Reading a minibinder interface, one mutant at a time

The target is a DUF1971 domain-containing protein from Gammaproteobacteria, possibly one domain of it: QDFRGGSAAGVFGQLCVMEGTVTYYGFTDENATEPEIKVVINAGAFATSPPQYWHRVELSDDAQFNINFWVAPDFSGEKVYSTKK

The starting design is a 93-residue minibinder: MYRFIIEDPDDPENRRVADSQLFDENGNVLRTATILGPPGEDANYLRALAVYGLADYRGLTSQAEADALAARLTFSVEVDEEDGRYIVDIEEQ

Modelled complex:
Amino acid sequence: QDFRGGSAAGVFGQLCVMEGTVTYYGFTDENATEPEIKVVINAGAFATSPPQYWHRVELSDDAQFNINFWVAPDFSGEKVYSTKK
Amino acid sequence: MYRFIIEDPDDPENRRVADSQLFDENGNVLRTATILGPPGEDANYLRALAVYGLADYRGLTSQAEADALAARLTFSVEVDEEDGRYIVDIEEQ
């Protein structure tokens, strides 16, 4: 089974689906043969995958999508914290 | 003003998938998203997810655009443990 691997440390993947569907399969590690998650992302929705998470995707015939890779901003200048723990 | 809500996974067999929605100030859903991996309680992680939701809504595709957006935002992050939700209130300057 062909695994696409994961993004670099600190880099998030964002899969934005414009038409069709994209099925996302997530794996516990690079050696796993069975996915631990399977999610169908429909047109008009997106999925965010965490850094270094092993995954692959399958596309519908009419799929149109974009993948953005984001480095998290540094929020150290202003702090807002939850009052519940 | 926007609100990004992430539902903490309820299914013990699928804790890596969190449903989420971006709302406008009137409660209309602007975007639906799936957060893959643990949602966590890290406020900076939750803020980052909110920025990416807004970036998607606005069609931003570059890191420079996302950074500029983030620099204009102020956040209030709440963890609602009783209802299993992470709530990020977002105000743009």

The binder's third strand pairs with the target's strand at Phe46 and Thr48, laying side chains against target Tyr24, Val39 and Ala47. Two binder helices cover a largely aromatic patch formed by target Phe12, Trp70, Pro73 and Phe75, while a binder loop reaches target Glu36 and Ile37.

Every structure and every effect on binding described here comes from computation, not experiment. Substitutions are always in the binder, and each mutant is compared with the parent sequence, meaning the best design up to that point.

1. Problem: Arg16, in a loop, forms a salt bridge with target Glu36 and rests on Ile37. Gln63, in the second helix, touches target Trp70 and Val71 and hydrogen-bonds to the Val71 backbone. What does Arg16→Ile/Gln63→Ile do? Solution: It brings a large predicted loss, with no reliable bound structure. Isoleucine can supply neither polar interaction, which may be the cause, but the two effects cannot be separated.

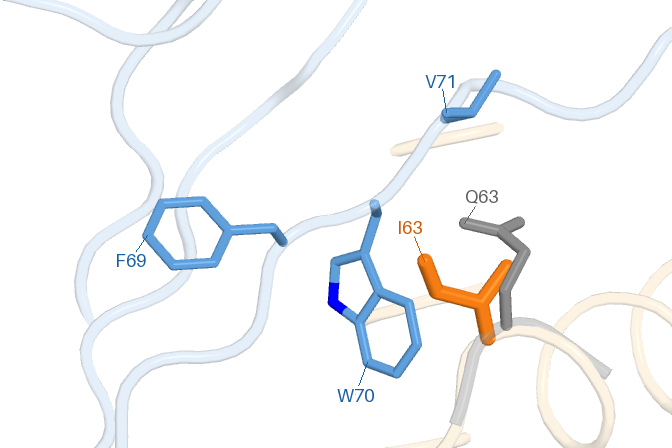
Gln63→Ile, overlaid on the starting design's pose near target Phe69, Trp70 and Val71, with the old side chain gray, the new one orange and target residues blue. Dashes in these pictures mark polar contacts in a single prediction; the text follows the consensus of the predictions, so the two can differ.

2. Problem: Arg47, in the first helix, lies against target Phe75. How does Arg47→Gln fare? Solution: Predicted affinity is essentially unchanged. Glutamine still meets the ring, suggesting that this contact needs no positive charge.

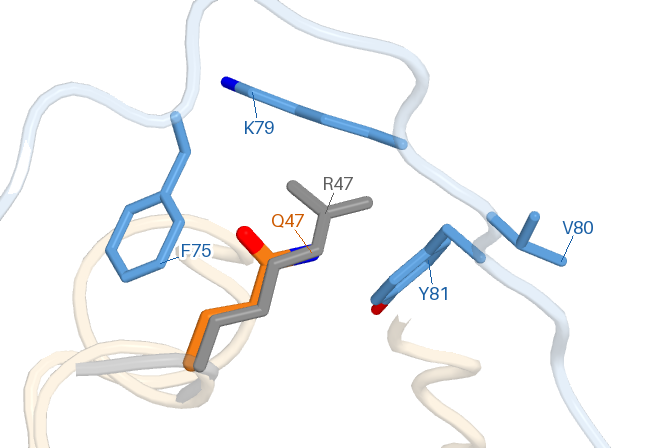
Arg47→Gln beside target Phe75, Lys79, Val80 and Tyr81.

3. Problem: Thr34, in the third strand, touches target Val39 and Ala47, and its backbone pairs with target Phe46 and Thr48. What follows from Thr34→Tyr? Solution: The result is a predicted gain. Tyrosine keeps those contacts and also reaches target Ile41, so its ring probably covers hydrophobic surface that threonine is too short to bury. This mutant becomes the parent sequence.

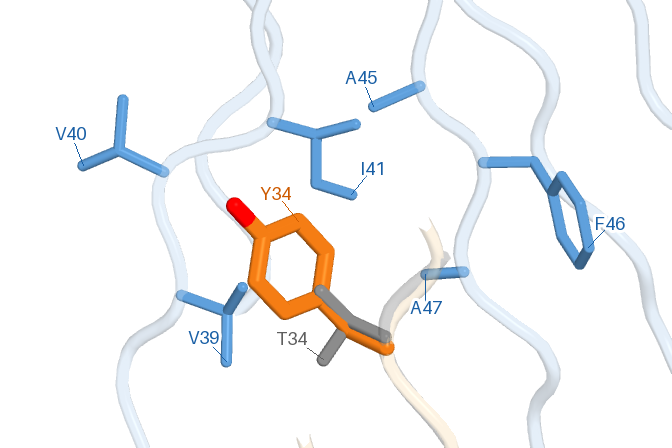
Thr34→Tyr beside target Val39, Ile41, Phe46 and Ala47.

4. Problem: Tyr52, in the first helix, sits against target Phe12, Thr48 and Trp70. Its hydroxyl bonds to the target's Ala72 backbone, and its own backbone to target Gln14. Val77, in the fourth strand, pairs with the backbone of target Ser82. What about Tyr52→Thr/Val77→Ala? Solution: The mutant ranks far worse, and the complex cannot be modelled with confidence. Losing the ring and its far-reaching hydroxyl is a plausible cause, though Val77→Ala may contribute.

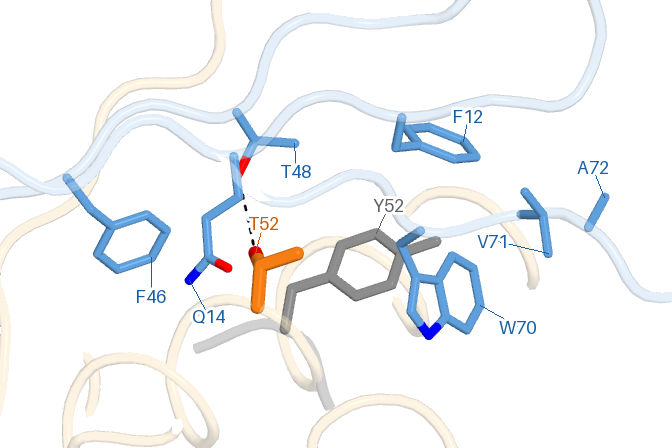
Tyr52→Thr among target Phe12, Gln14, Trp70 and Ala72.

5. Problem: Phe4, in the first strand, has no consistent target contact, while Arg47 now touches target Phe75 and Val80. Does Phe4→Tyr/Arg47→Leu change anything? Solution: It ranks about level with the parent sequence. Tyr4 grazes target Phe46, and Leu47 keeps only the Phe75 contact. Binder Tyr52 gains a hydrogen bond to the target's Val71 backbone, while binder Asn44 and Asp56 each give up a packing contact. These small shifts may offset one another.

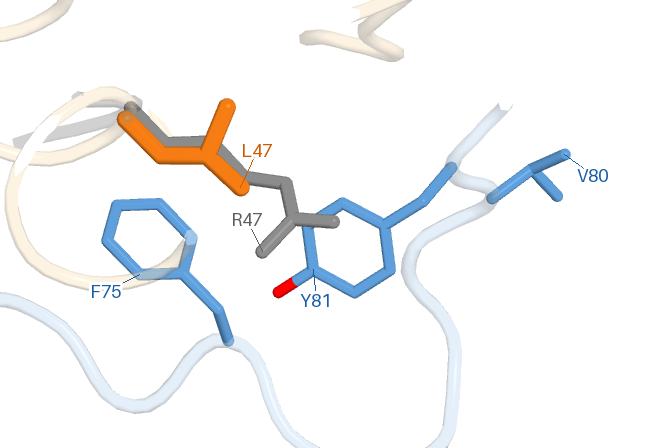
Arg47→Leu near target Phe75, Val80 and Tyr81.

6. Problem: Tyr52 lies between target Phe12 and Trp70, and Gln63 bonds to the target's Val71 backbone. What is the effect of Tyr52→Leu/Gln63→Ile? Solution: Predicted affinity is much lower, and no dependable pose emerges. Both replacements are hydrophobic, but neither side chain can hydrogen-bond to the target's backbone. Both mutants carrying Ile63 fare badly, yet each has a second substitution that could be responsible.

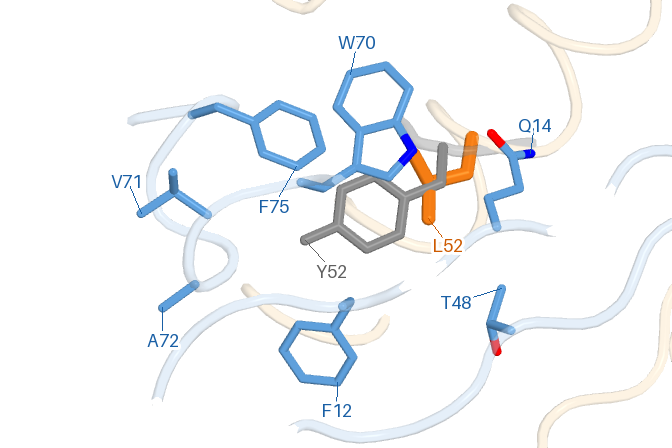
Tyr52→Leu among target Phe12, Thr48, Trp70 and Ala72.

7. Problem: Ser76, in the fourth strand, only brushes target Tyr81 and Ser82. What comes of Ser76→Gln? Solution: There is no clear predicted gain or loss. The longer side chain finds no lasting partner, so this position seems to contribute little.

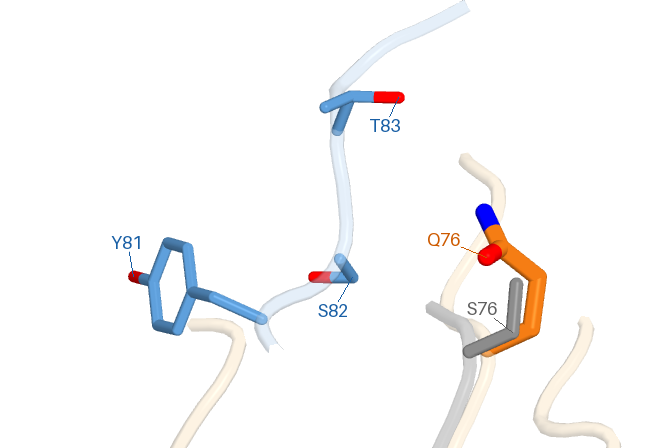
Ser76→Gln near target Tyr81, Ser82 and Thr83.

8. Problem: Val79, farther along that strand, makes slight contact with target Lys85. How does Val79→Ala compare? Solution: The ranking hardly moves. Ala79 forms backbone hydrogen bonds with target Tyr81 and Thr83, and the contacts do not explain why these bring no advantage.

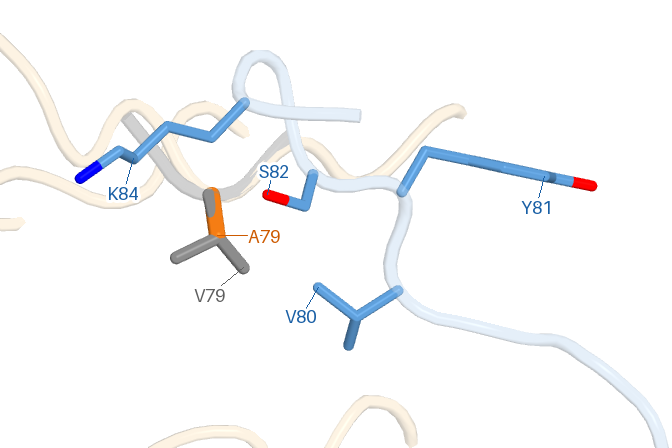
Val79→Ala near target Val80, Tyr81, Ser82 and Lys84.

9. Problem: Tyr52 combines packing on target Phe12, Thr48 and Trp70 with a hydrogen bond to the target's Ala72 backbone. What happens with Tyr52→Arg alone? Solution: Predicted affinity is lower. Arginine keeps target Trp70 and adds a side-chain bond to Gln14, but loses Phe12, Thr48 and Ala72. Binder Gln63 also settles against target Trp70. A flexible, charged chain apparently fills this aromatic pocket less well than tyrosine.

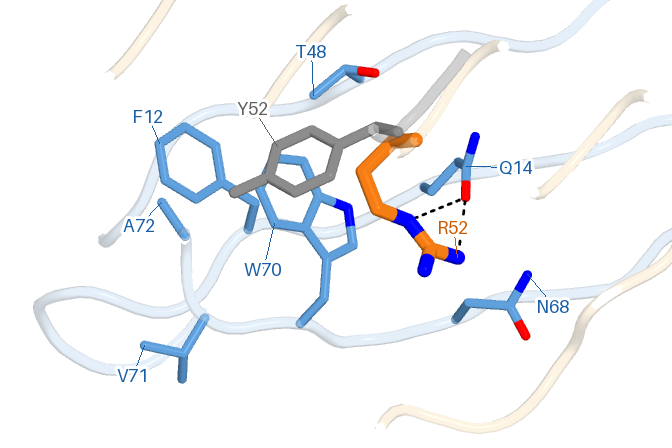
Tyr52→Arg among target Phe12, Gln14, Trp70 and Ala72.

10. Problem: Pro12 lies in a binder loop and has no regular contact with the target. What does Pro12→Asp do? Solution: The predicted loss is large, and the binder's placement becomes uncertain. Contacts offer no explanation. Proline restricts the backbone, so it may help shape the loop that carries Arg16.

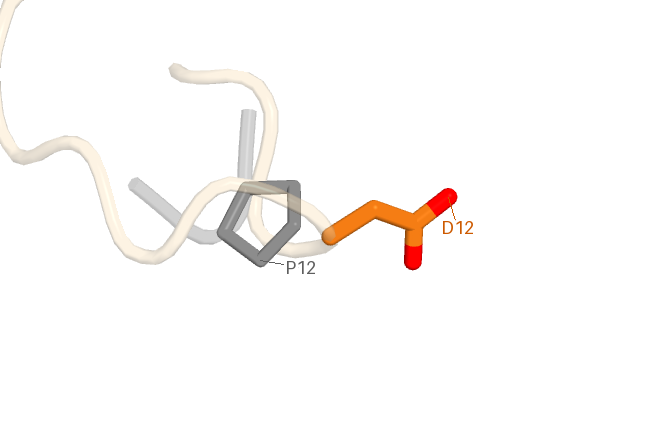
Pro12→Asp, with no target residue close enough to be drawn.

11. Problem: Glu41, in a loop, has no stable target partner, and Arg47 rests on target Phe75 and Val80. How does Glu41→Arg/Arg47→Met rank? Solution: It roughly ties with the parent sequence. Arg41 finds no partner either, and methionine preserves both contacts, probably by imitating arginine's hydrocarbon stem. New contacts of binder Phe75 with target Lys79, and of binder Glu78 with target Lys84, bring no evident benefit.

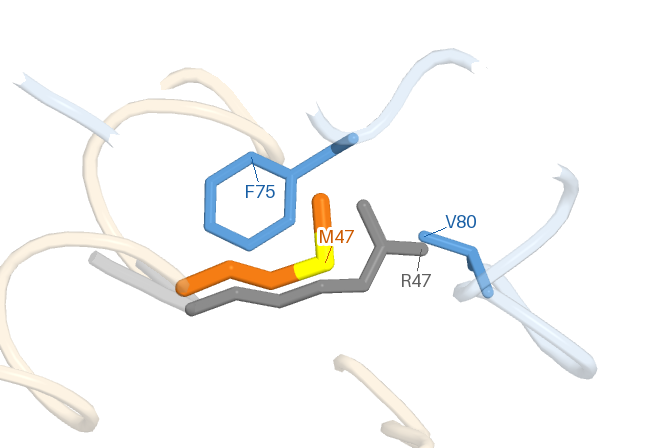
Arg47→Met beside target Phe75 and Val80.

12. Problem: Ala33, in the third strand, touches target Phe46, and Ala66, in the second helix, touches target Trp70. What results from Ala33→Gly/Ala66→Leu? Solution: This pair gives a large predicted gain and becomes the parent sequence. Leu66 spans target Trp70 and Pro73. Gly33 scarcely meets target Phe46, but binder Phe4 now rests on that ring, while binder Leu49 leaves target Thr48. Leucine may bury more hydrophobic surface and glycine may make room for Phe4, but neither is tested alone.

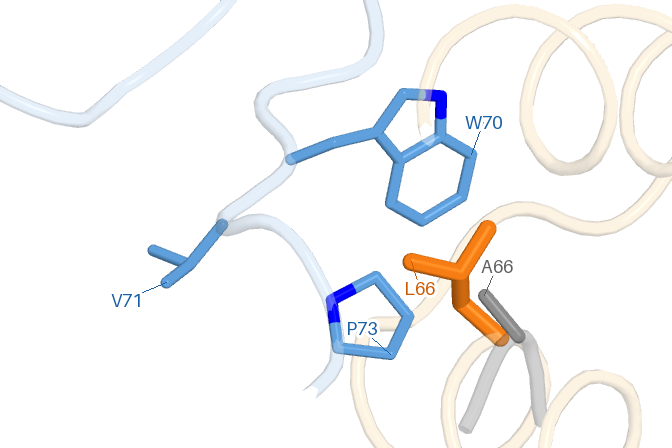
Ala66→Leu beside target Trp70, Val71 and Pro73.

13. Problem: Arg16 touches target Glu36, Ile37 and Tyr53, with a salt bridge to Glu36. Ala48, in the first helix, grazes target Ala72 and Phe75. What about Arg16→Lys/Ala48→Leu? Solution: Predicted affinity stays about the same. Lysine retains the salt bridge but loses target Tyr53, and leucine packs against target Phe12, Ala72 and Phe75. Among other shifts, binder Asn44 leaves target Phe75. The added contacts may simply balance the lost ones.

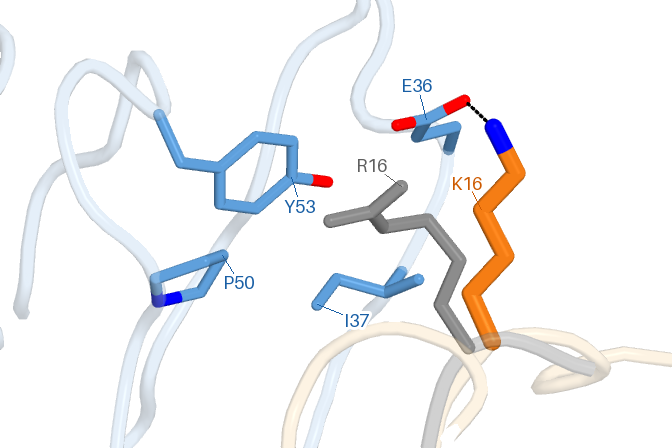
Arg16→Lys near target Glu36, Ile37, Pro50 and Tyr53.

14. Problem: Glu41 still has no consistent contact with the target. What does Glu41→Arg do by itself? Solution: The mutant ranks neither better nor worse. Arginine also stays unpaired, which probably explains why reversing the charge matters so little. Binder Phe4 loses target Phe46, and binder Leu36 loses target Ser49, without apparent cost.

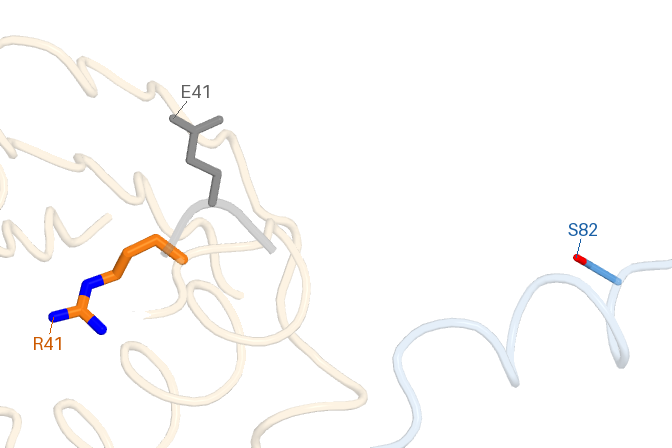
Glu41→Arg near target Ser82.

15. Problem: Thr32 pairs through its backbone with target Phe46, and Tyr52 lies against target Phe12 and Trp70 while bonding to Gln14 and Ala72. How does Thr32→Arg/Tyr52→Ile fare? Solution: It ranks worse. Arg32 loses the strand pairing and only skims target Gly44, Ala45 and Phe46. Ile52 still meets target Phe12, Gln14 and Trp70, but has no hydroxyl for Ala72. Binder Phe4 and Val51 lose contacts too. Either substitution could account for the predicted loss.

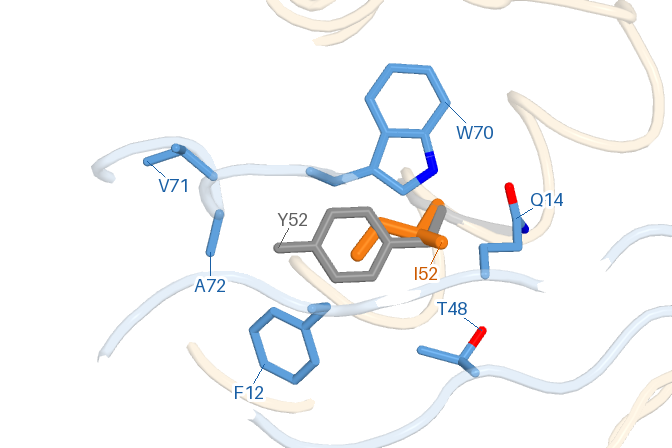
Tyr52→Ile among target Phe12, Gln14, Trp70 and Ala72.

16. Problem: The binder's Phe75, in the fourth strand, packs against the target's own Phe75. What is the effect of Phe75→Tyr? Solution: Predicted affinity holds steady. The rings still meet, and the added hydroxyl appears to find no partner.

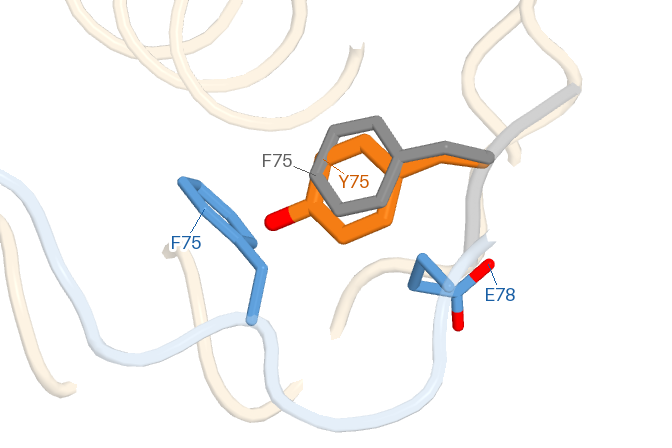
Binder Phe75→Tyr beside target Phe75 and Glu78.

17. Problem: Leu36, in the third strand, touches target Tyr24, Ile37, Ala47, Thr48 and Ser49, and pairs with the Thr48 backbone. What does Leu36→Ile do? Solution: Predicted affinity is higher, and the substitution is kept. Isoleucine preserves the pairing and trades target Ala47 for Pro50 and Tyr53. Branching close to the backbone suits a strand and probably fits this hydrophobic patch better.

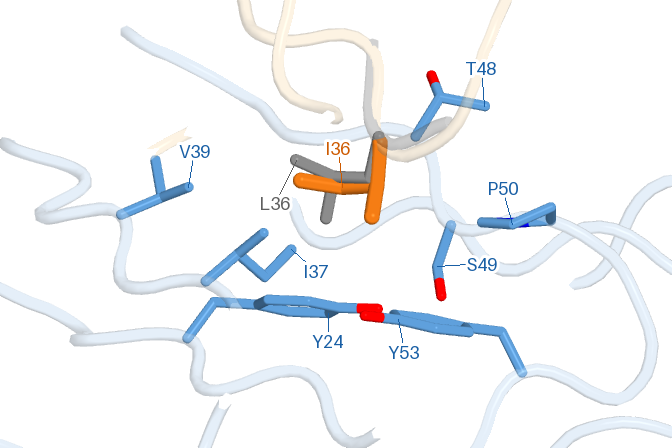
Leu36→Ile among target Tyr24, Ile37, Pro50 and Tyr53.

The best design carries Ala33→Gly/Thr34→Tyr/Leu36→Ile/Ala66→Leu, ranks far better than the start and has a confidently modelled interface. Its sequence is: MYRFIIEDPDDPENRRVADSQLFDENGNVLRTGYIIGPPGEDANYLRALAVYGLADYRGLTSQAELDALAARLTFSVEVDEEDGRYIVDIEEQ

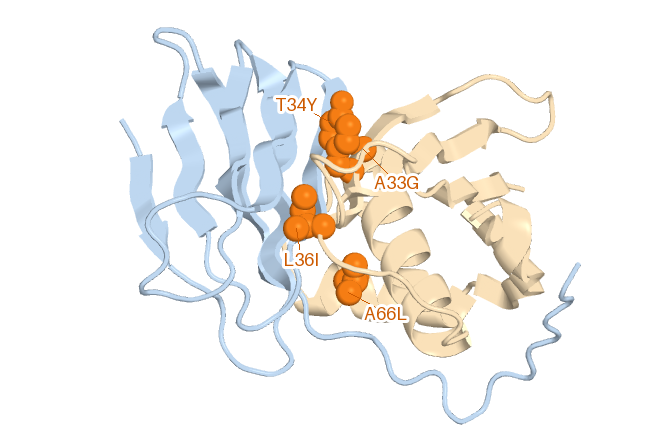
The whole final complex, with the target pale blue, the binder pale orange and side chains that differ from the start as orange spheres.

For this target, the predictions favor a binder strand whose positions 32, 34 and 36 pair with target Phe46 and Thr48. Position 34 does well with a large aromatic side chain reaching target Val39 and Ile41, and position 36 with isoleucine against target Tyr24, Pro50 and Tyr53. On the helices, they favor Tyr52, which packs between target Phe12 and Trp70 and bonds to the Ala72 backbone. They also favor Leu66 over target Trp70 and Pro73, in combination with Gly33.

Binder positions 41, 47, 75, 76 and 79 tolerate the replacements tried. The fourth strand pairs with target Tyr81 and Thr83 in the final model, but no substitution there gives a predicted gain. The predictions argue against replacing Tyr52 with a nonaromatic residue, or Pro12 with aspartate. With less certainty, since the evidence comes from double mutants, they favor keeping Thr32, a positive charge at position 16 and a hydrogen-bonding side chain at position 63.